# Changing a nanobody against a tRNA-binding domain

The target is the tRNA-binding domain of the phenylalanine--tRNA ligase beta subunit from Dehalococcoides mccartyi.

Target sequence: KDKWPNVYVGQIMEVNRHPNADRLVLVKVDWGQGQETVVTGAPNCKAGDKVVFARTGAVLIDGHNGKEMVLKPAVLRGVESCGMVCSERELGLSDEHEGILILPADAPVGMLAS

Starting nanobody, numbered sequentially along the chain: QVQLVESGGGLVQAGGSLRLSCAASGSISSIGGMGWYRQAPGKQRELVAVIDSDGSTYYADSVEGRSTISSDNAKNTVYLQLSSLKPEDTAVYYCNAEYFLGSVYNAGSSYWGQGTQVTVSS

The predicted pose of the binder on its target:
């Protein structure tokens, strides 16, 4: 059994300001088989960091009710987000959600997350 | 799951005003922002205005100064007041909700209403 289908080790390539929101950033993530841009308000996104990247279709934890939810494309202030850079809370690892989970620098981009 | 019901569209003369309403139901505590988009014939859908759960707002340049977005949290309803309407404001207006998962900064989905037609005659 795989740990989380559709959830990968990714690397942040760029972090750019959202054109329509001061609190949001556009995060370009290399997930090994391509790159996606996601929209997040997480305060700790930095280019070069290894992260947990969920593709659309991934099953994540809805922290409001503890139940599973399938990640879908979302639109945030006019910009489409196709994926998520996850916190521990969305992965069901803890209630930690002050920011996204940062993996060790040697985490291999493109590997399914565990 | 979130359901959105729009109302308030219609035919209006140029220079006139309209108020659009969008009532949300379902898992509304998970909504981080609600807003309006519009799509005119032959054009791409574009953002009009958004109000976040903390009350902060954003307006597209095309409607800034001619629109006001507001919320009534007791009714889980968001309003878009459009004034000084022009024929180029003619479009289907769609309500949108941003649904957030485990963190308040990461959206897991967007929900859309079915749209309400606004037609501005010259």
């Amino acid at each position: 059994k795989d740990k989380w289908p559709n959830v990968y080790v990714g690397q942040i390539m760029e972090v750019n300001r959202h054109p329509n929101a001061d609190r949001l950033v556009l995060v370009k993530v290399d997930w090994g088989q391509g790159q996606e841009t996601v929209v997040t308000g997480a305060p700790n996104c930095k280019a070069g960091d290894k992260v947990v990247f969920a593709r659309t279709g991934a099953v994540l934890i809805d922290g409001h009710n503890g139940k599973e939810m399938v990640l879908k494309p979302a639109v945030l202030r006019g910009v489409e987000s196709c994926g998520m850079v996850c916190s521990e809370r969305e992965l069901g690892l803890s209630d930690e959600h002050e920011g996204i989970l940062i993996l060790p620098a040697d985490a291999p981009v493109g590997m399914l997350a565990s | 799951q979130v359901q959105l019901v729009e109302s308030g569209g219609g035919l209006v003369q140029a220079g006139g005003s309209l108020r659009l309403s969008c009532a949300a139901s379902g898992s509304i505590s998970s909504i981080g922002g609600m807003g309006w988009y519009r799509q005119a014939p032959g054009k791409q859908r574009e953002l009009v205005a958004v109000i976040d759960s903390d009350g902060s707002t954003y307006y597209a340049d095309s409607v800034e100064g001619r629109s006001t977005i507001s919320s009534d949290n007791a009714k889980n309803t968001v309003y878009l007041q459009l004034s000084s309407l022009k024929p180029e404001d003619t479009a289907v207006y769609y309500c949108n909700a941003e649904y957030f998962l485990g963190s308040v900064y990461n959206a897991g989905s967007s929900y859309w209403g079915q749209g309400t037609q606004v037609t501005v005659s010259s």

Every structure and binding effect described here is computed, not measured.

## 1. S56N/G102T/V104I

Problem: Binder S56 in CDR2 grazes target R77. In CDR3, the G102 backbone hydrogen-bonds to target R89, and V104 has no steady partner. Does S56N/G102T/V104I sacrifice predicted binding strength?

Solution: Yes, a great deal. The variant has no reliable pose, so contacts cannot show which change is responsible.

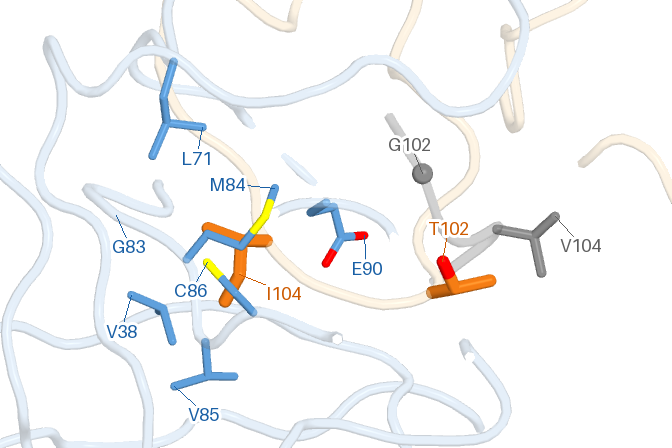
V104I and G102T overlaid on the earlier pose near target M84, V85 and E90, with old side chains gray, new ones orange and target residues blue. Each close-up shows one of several predicted models, with close polar atoms joined by dashes; some don't hold up in repeat predictions, and the text doesn't count them.

## 2. S30N/L101I/Y105P

Problem: Binder S30 in CDR1 hydrogen-bonds to target H64. L101 rests against target L60, D62, M69 and M84, while Y105 bonds to T40, G41, H97 and G99. Does S30N/L101I/Y105P improve predicted binding?

Solution: No, it declines sharply. N30 loses the hydrogen bond, I101 loses target L60 and H64, and P105 keeps only G41. Proline lacks both tyrosine's reach and a backbone NH, which may explain part of the loss.

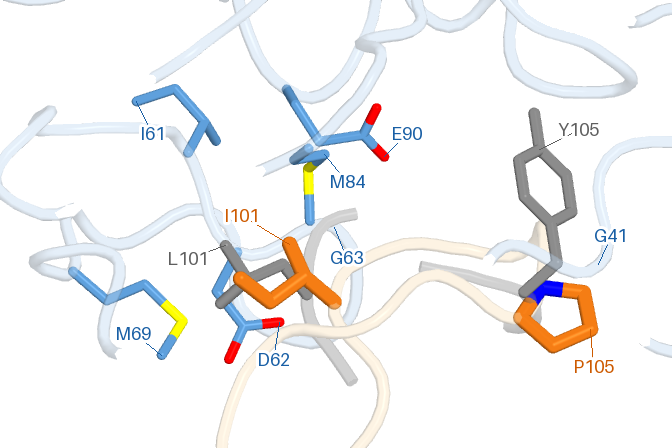
L101I and Y105P near target G41, D62, M69 and M84.

## 3. Y99D/S103W

Problem: In CDR3, Y99 lies against target M69 and hydrogen-bonds to D62, and S103 bonds to target E90. Is Y99D/S103W predicted to bind more strongly?

Solution: No, it appears far weaker, with no dependable pose. Aspartate may repel target D62, and tryptophan may crowd the loop.

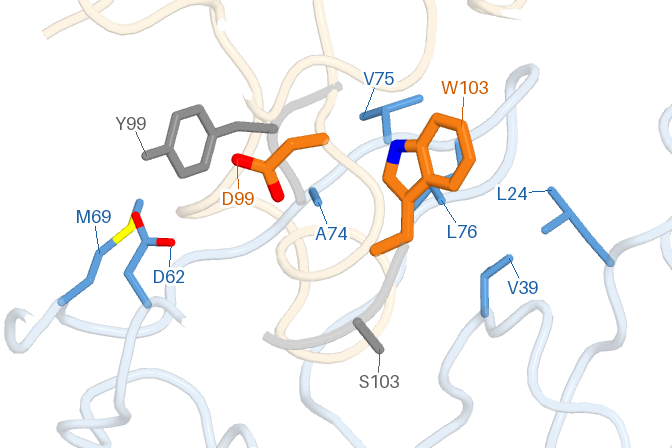
S103W and Y99D overlaid on the earlier pose near target L24, D62, M69 and L76.

## 4. T57V/S110K

Problem: Binder T57 in CDR2 brushes target R77. S110 in CDR3 sits against target A74 and bonds to the V75 backbone. Does T57V/S110K sacrifice predicted strength?

Solution: Yes, heavily, and the pose becomes uncertain. Long, charged lysine probably cannot replace a small hydroxyl so near the target backbone, though T57V may contribute.

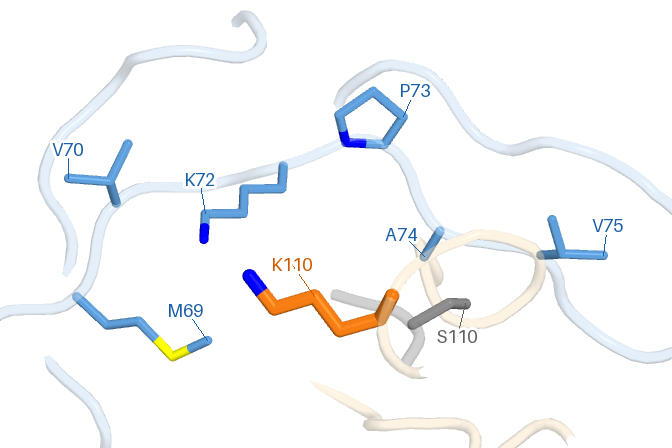
S110K overlaid on the earlier pose near target K72, A74 and V75.

## 5. Y105F/N106I/S110D

Problem: Binder Y105 hydrogen-bonds to the backbone of target H97 and G99, N106 to T40 and V85, and S110 to V75. Does Y105F/N106I/S110D improve predicted binding?

Solution: No, it falls steeply, and no trustworthy pose emerges. Each change removes a side-chain hydrogen-bond donor, a plausible shared cause.

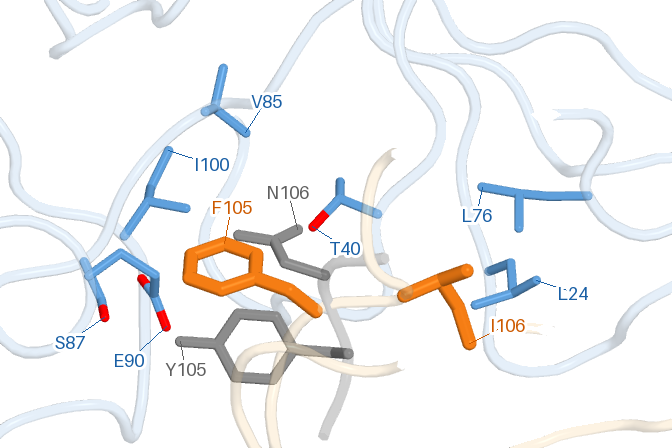
Y105F and N106I near target L24, T40, V85 and E90.

## 6. V50G/F100D/Y105H

Problem: Binder V50 in CDR2 touches target R77, F100 in CDR3 covers L76, and Y105 spans G41, A42 and H97 through G99. Is V50G/F100D/Y105H predicted to bind more strongly?

Solution: No, it appears weaker. G50 has no steady contact, D100 keeps its backbone bond to target H64 but leaves L76, and H105 touches only G41. The smaller side chains probably bury less surface.

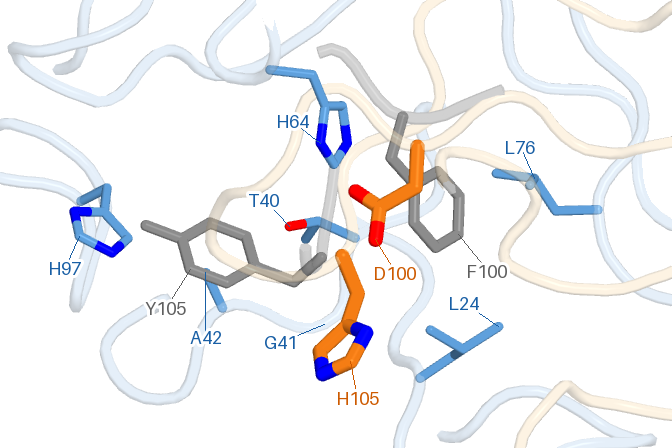
Y105H and F100D near target G41, H64, L76 and H97.

## 7. G102T/V104I/S109A

Problem: Binder G102 bonds to target R89 through its backbone, V104 lacks a steady partner, and S109 skims target M69 and K72 through A74. Does G102T/V104I/S109A sacrifice predicted strength?

Solution: No, it improves, and this becomes the best design so far. T102 nestles against target R89, E90 and H97, taking over the E90 hydrogen bond from binder S103. I104 pairs backbones with target G41 and A42 and contacts E98 and G99. A109 meets target K72, and Y105 now bonds to R23.

The loop tip seems to fit more snugly. Variant 1 shares G102T/V104I, so the contrast lies in S56N, S109A or both.

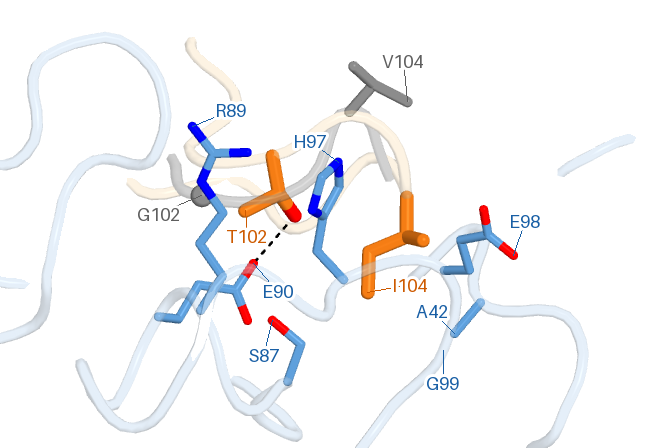
G102T and V104I near target A42, R89, E90 and H97.

## 8. T102Y/N106F

Problem: Binder T102 bonds to target E90, and N106 to T40, E90 and the V85 backbone. Compared with the best design so far, does T102Y/N106F improve predicted binding?

Solution: No, it drops greatly. Y102 keeps only target H97, and F106 moves to L24 and L76. The pose shifts, pulling framework Y37 off target V75 and G78. These polar sites probably lack room for rings.

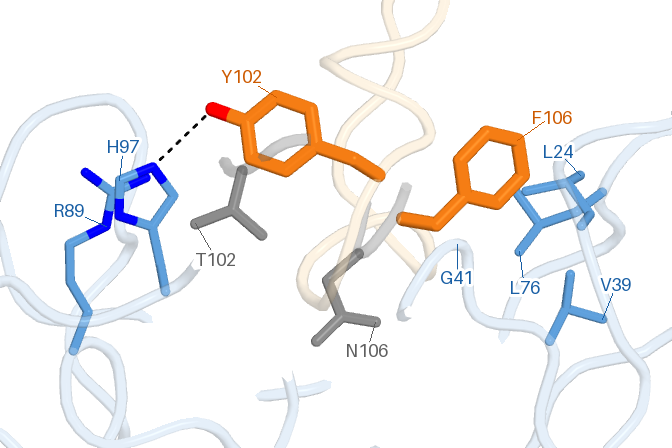
T102Y and N106F near target L24, L76 and H97, with the old binder overlaid on the new pose.

## 9. Y58F/Y99G/S103R

Problem: Binder Y58 in CDR2 bonds to target N20 and leans on R77. Y99 contacts target D62 and M69, and S103 now bonds to H97. Is Y58F/Y99G/S103R predicted to bind more strongly?

Solution: No, it appears much weaker. F58 and R103 merely touch target N20 and H97, respectively, and G99 has no steady contact. Binder S30 and D54 also release target H64 and R23, suggesting the whole interface loosens.

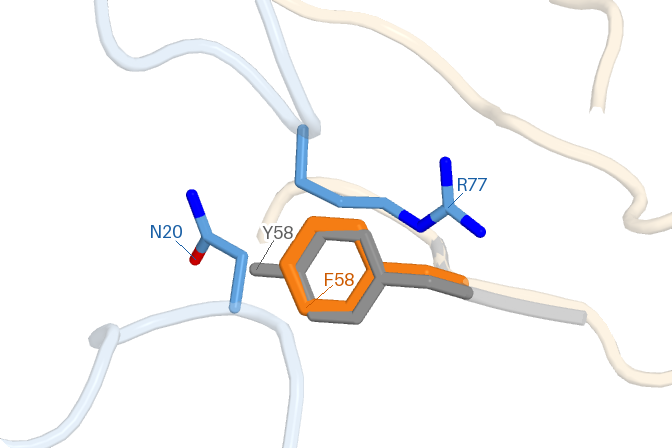
Y58F beside target N20 and R77.

## 10. S56Y/A109V

Problem: Binder S56 lightly touches target R23 and R77, and A109 rests on K72. Does S56Y/A109V sacrifice predicted strength?

Solution: Yes, it does. Y56 gains a hydrogen bond to target D22, and V109 adds M69, so the contacts do not explain the decline.

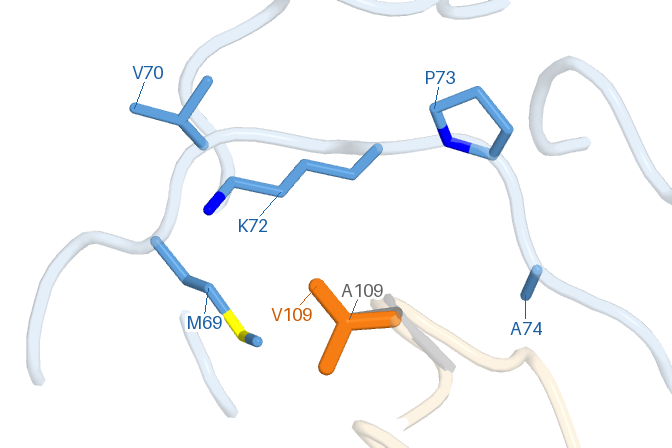
A109V near target M69, K72 and A74.

## 11. S56D/L101Q

Problem: Binder S56 sits at the edge of target R23 and R77, while L101 lies among L60, D62, M84 and E90. Does S56D/L101Q improve predicted binding?

Solution: No, it declines severely, leaving no reliable pose. Polar glutamine may suit target L60 and M84 poorly, but every variant replacing S56 has also fared worse.

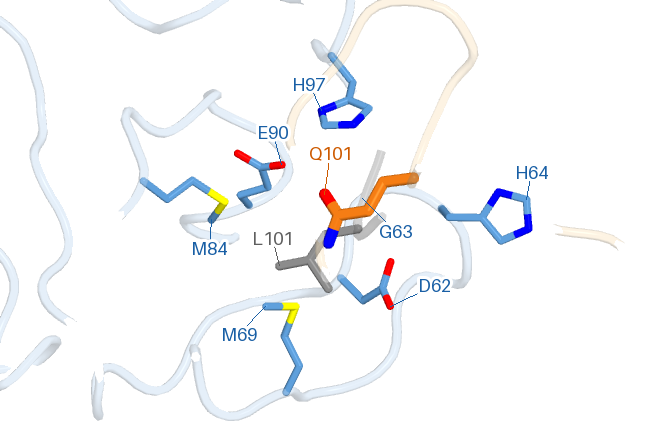
L101Q near target D62, M69, M84 and E90.

## 12. F100H/L101D/Y105R

Problem: Binder F100 covers target L76, L101 contacts L60 and M84 among others, and Y105 lies against R23, L24 and G41. Is F100H/L101D/Y105R predicted to bind more strongly?

Solution: No, it appears far weaker. The pose moves, H100 loses steady contact, and D101 only grazes target H64. R105 forms a salt bridge with target E90, which apparently cannot repay the lost hydrophobic packing.

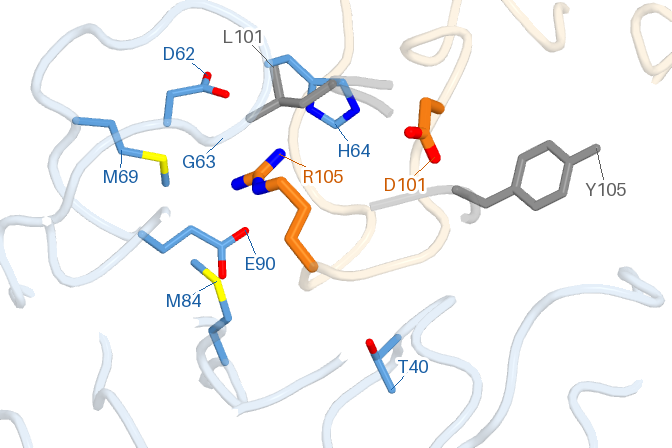
Y105R and L101D near target D62, H64, M84 and E90, with the old binder overlaid on the new pose.

## 13. I28T/V50Q

Problem: Binder I28 in CDR1 has no steady partner, and V50 touches target R77. Does I28T/V50Q sacrifice predicted strength?

Solution: No, it improves, and both changes carry forward. T28 still has no steady partner, and Q50 still touches target R77. Polar glutamine may suit an arginine neighbour better, but the contacts leave the gain unexplained.

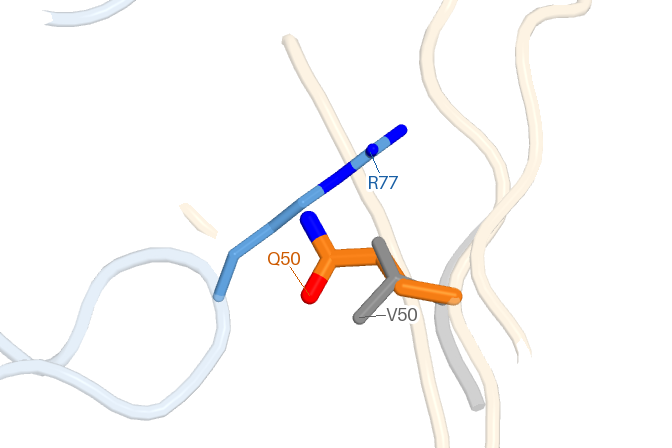
V50Q beside target R77.

## 14. Y58H/S110D

Problem: Binder Y58 contacts target N20 and R77, and S110 bonds to the V75 backbone. Does Y58H/S110D improve predicted binding?

Solution: No, it falls a long way, with no credible pose. As in variants 4 and 5, a charged residue at 110 may be a poor fit, although none of these variants isolates it.

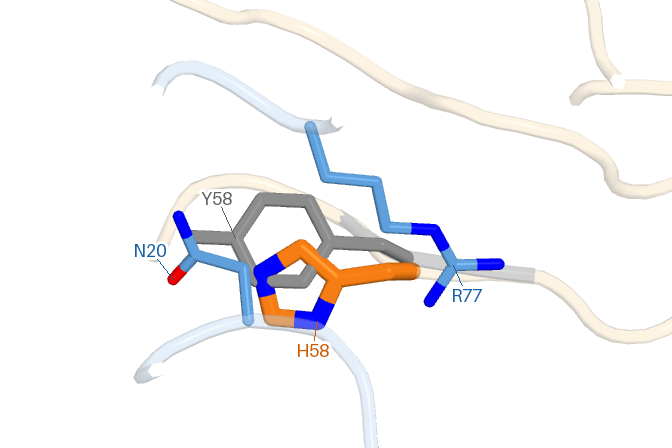
Y58H overlaid on the earlier pose beside target N20 and R77.

## 15. S103N/N106I

Problem: Binder S103 hydrogen-bonds to target H97, and N106 to T40, V85 and E90. Is S103N/N106I predicted to bind more strongly?

Solution: No, it appears much weaker. N103 preserves its bond, but I106 only touches target M84, and binder T102 slips off R89 and H97. Losing asparagine's hydrogen bonds at 106 is the likelier cause, consistent with variants 5 and 8.

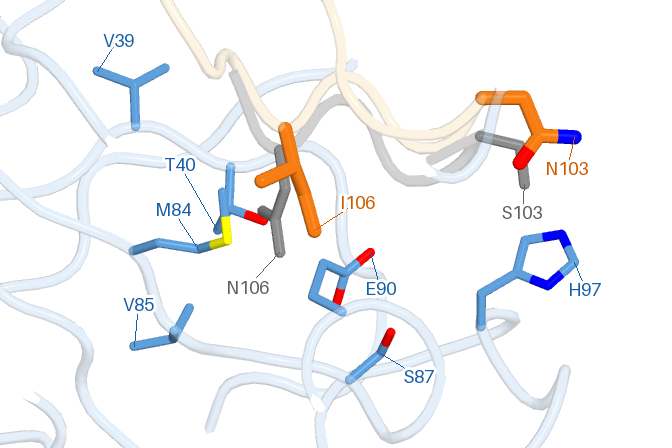
N106I and S103N near target T40, V85, E90 and H97.

## 16. S53D/T57E

Problem: In CDR2, S53 has no steady partner and T57 brushes target R77. Does S53D/T57E sacrifice predicted strength?

Solution: No, it improves, and both changes are kept. D53 forms a salt bridge with target R23, while E57 still only brushes R77. The backbones of binder G32 and L101 gain bonds to target R23 and H64, respectively, though Y58 loses its bond to N20. Added negative charge probably complements the arginines.

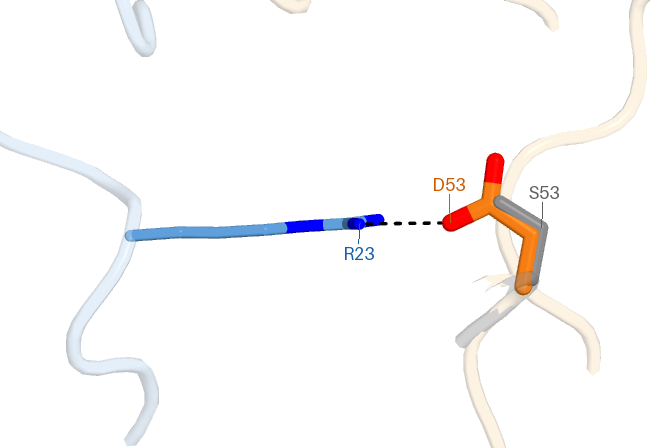
S53D beside target R23.

## What this target wants from a binder

Variant 16 is the best overall. It carries I28T/V50Q/S53D/T57E/G102T/V104I/S109A, has a confidently modelled interface, and is predicted to bind far more strongly than the starting nanobody.

Final sequence: QVQLVESGGGLVQAGGSLRLSCAASGSTSSIGGMGWYRQAPGKQRELVAQIDDDGSEYYADSVEGRSTISSDNAKNTVYLQLSSLKPEDTAVYYCNAEYFLTSIYNAGASYWGQGTQVTVSS

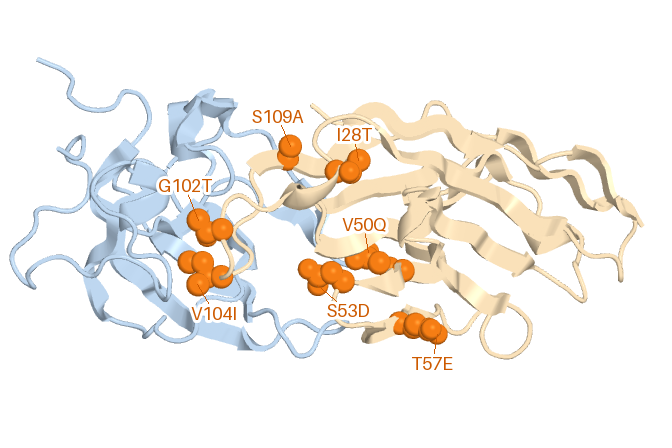
The final complex, with the target pale blue, the binder pale orange and side chains that differ from the start as orange spheres.

Because changes come in groups, preferences at single positions are inferences. In CDR3, the predictions favor aromatic Y99 against target D62 and M69, hydrophobic F100 on L76, and L101 on L60 and M84. They favor compact, polar T102, S103 and N106 around target T40, E90 and H97. Binder I104 and Y105 supply larger side chains along target G41 and A42, while small A109 and S110 fit beside K72 through V75.

In CDR2, the predictions favor acidic D52, D53 and D54 facing target R23, with Q50, D52, S56 and Y58 around R77. Binder S30 holds target H64, and framework Y37, L47 and W112 cover V75, R77 and G78.

The predictions disfavor variants with rings at binder positions 102 or 103, hydrophobic residues at 106, polar residues at 100 or 101, charge at 110, or replacements for S56, Y58, Y99 or Y105.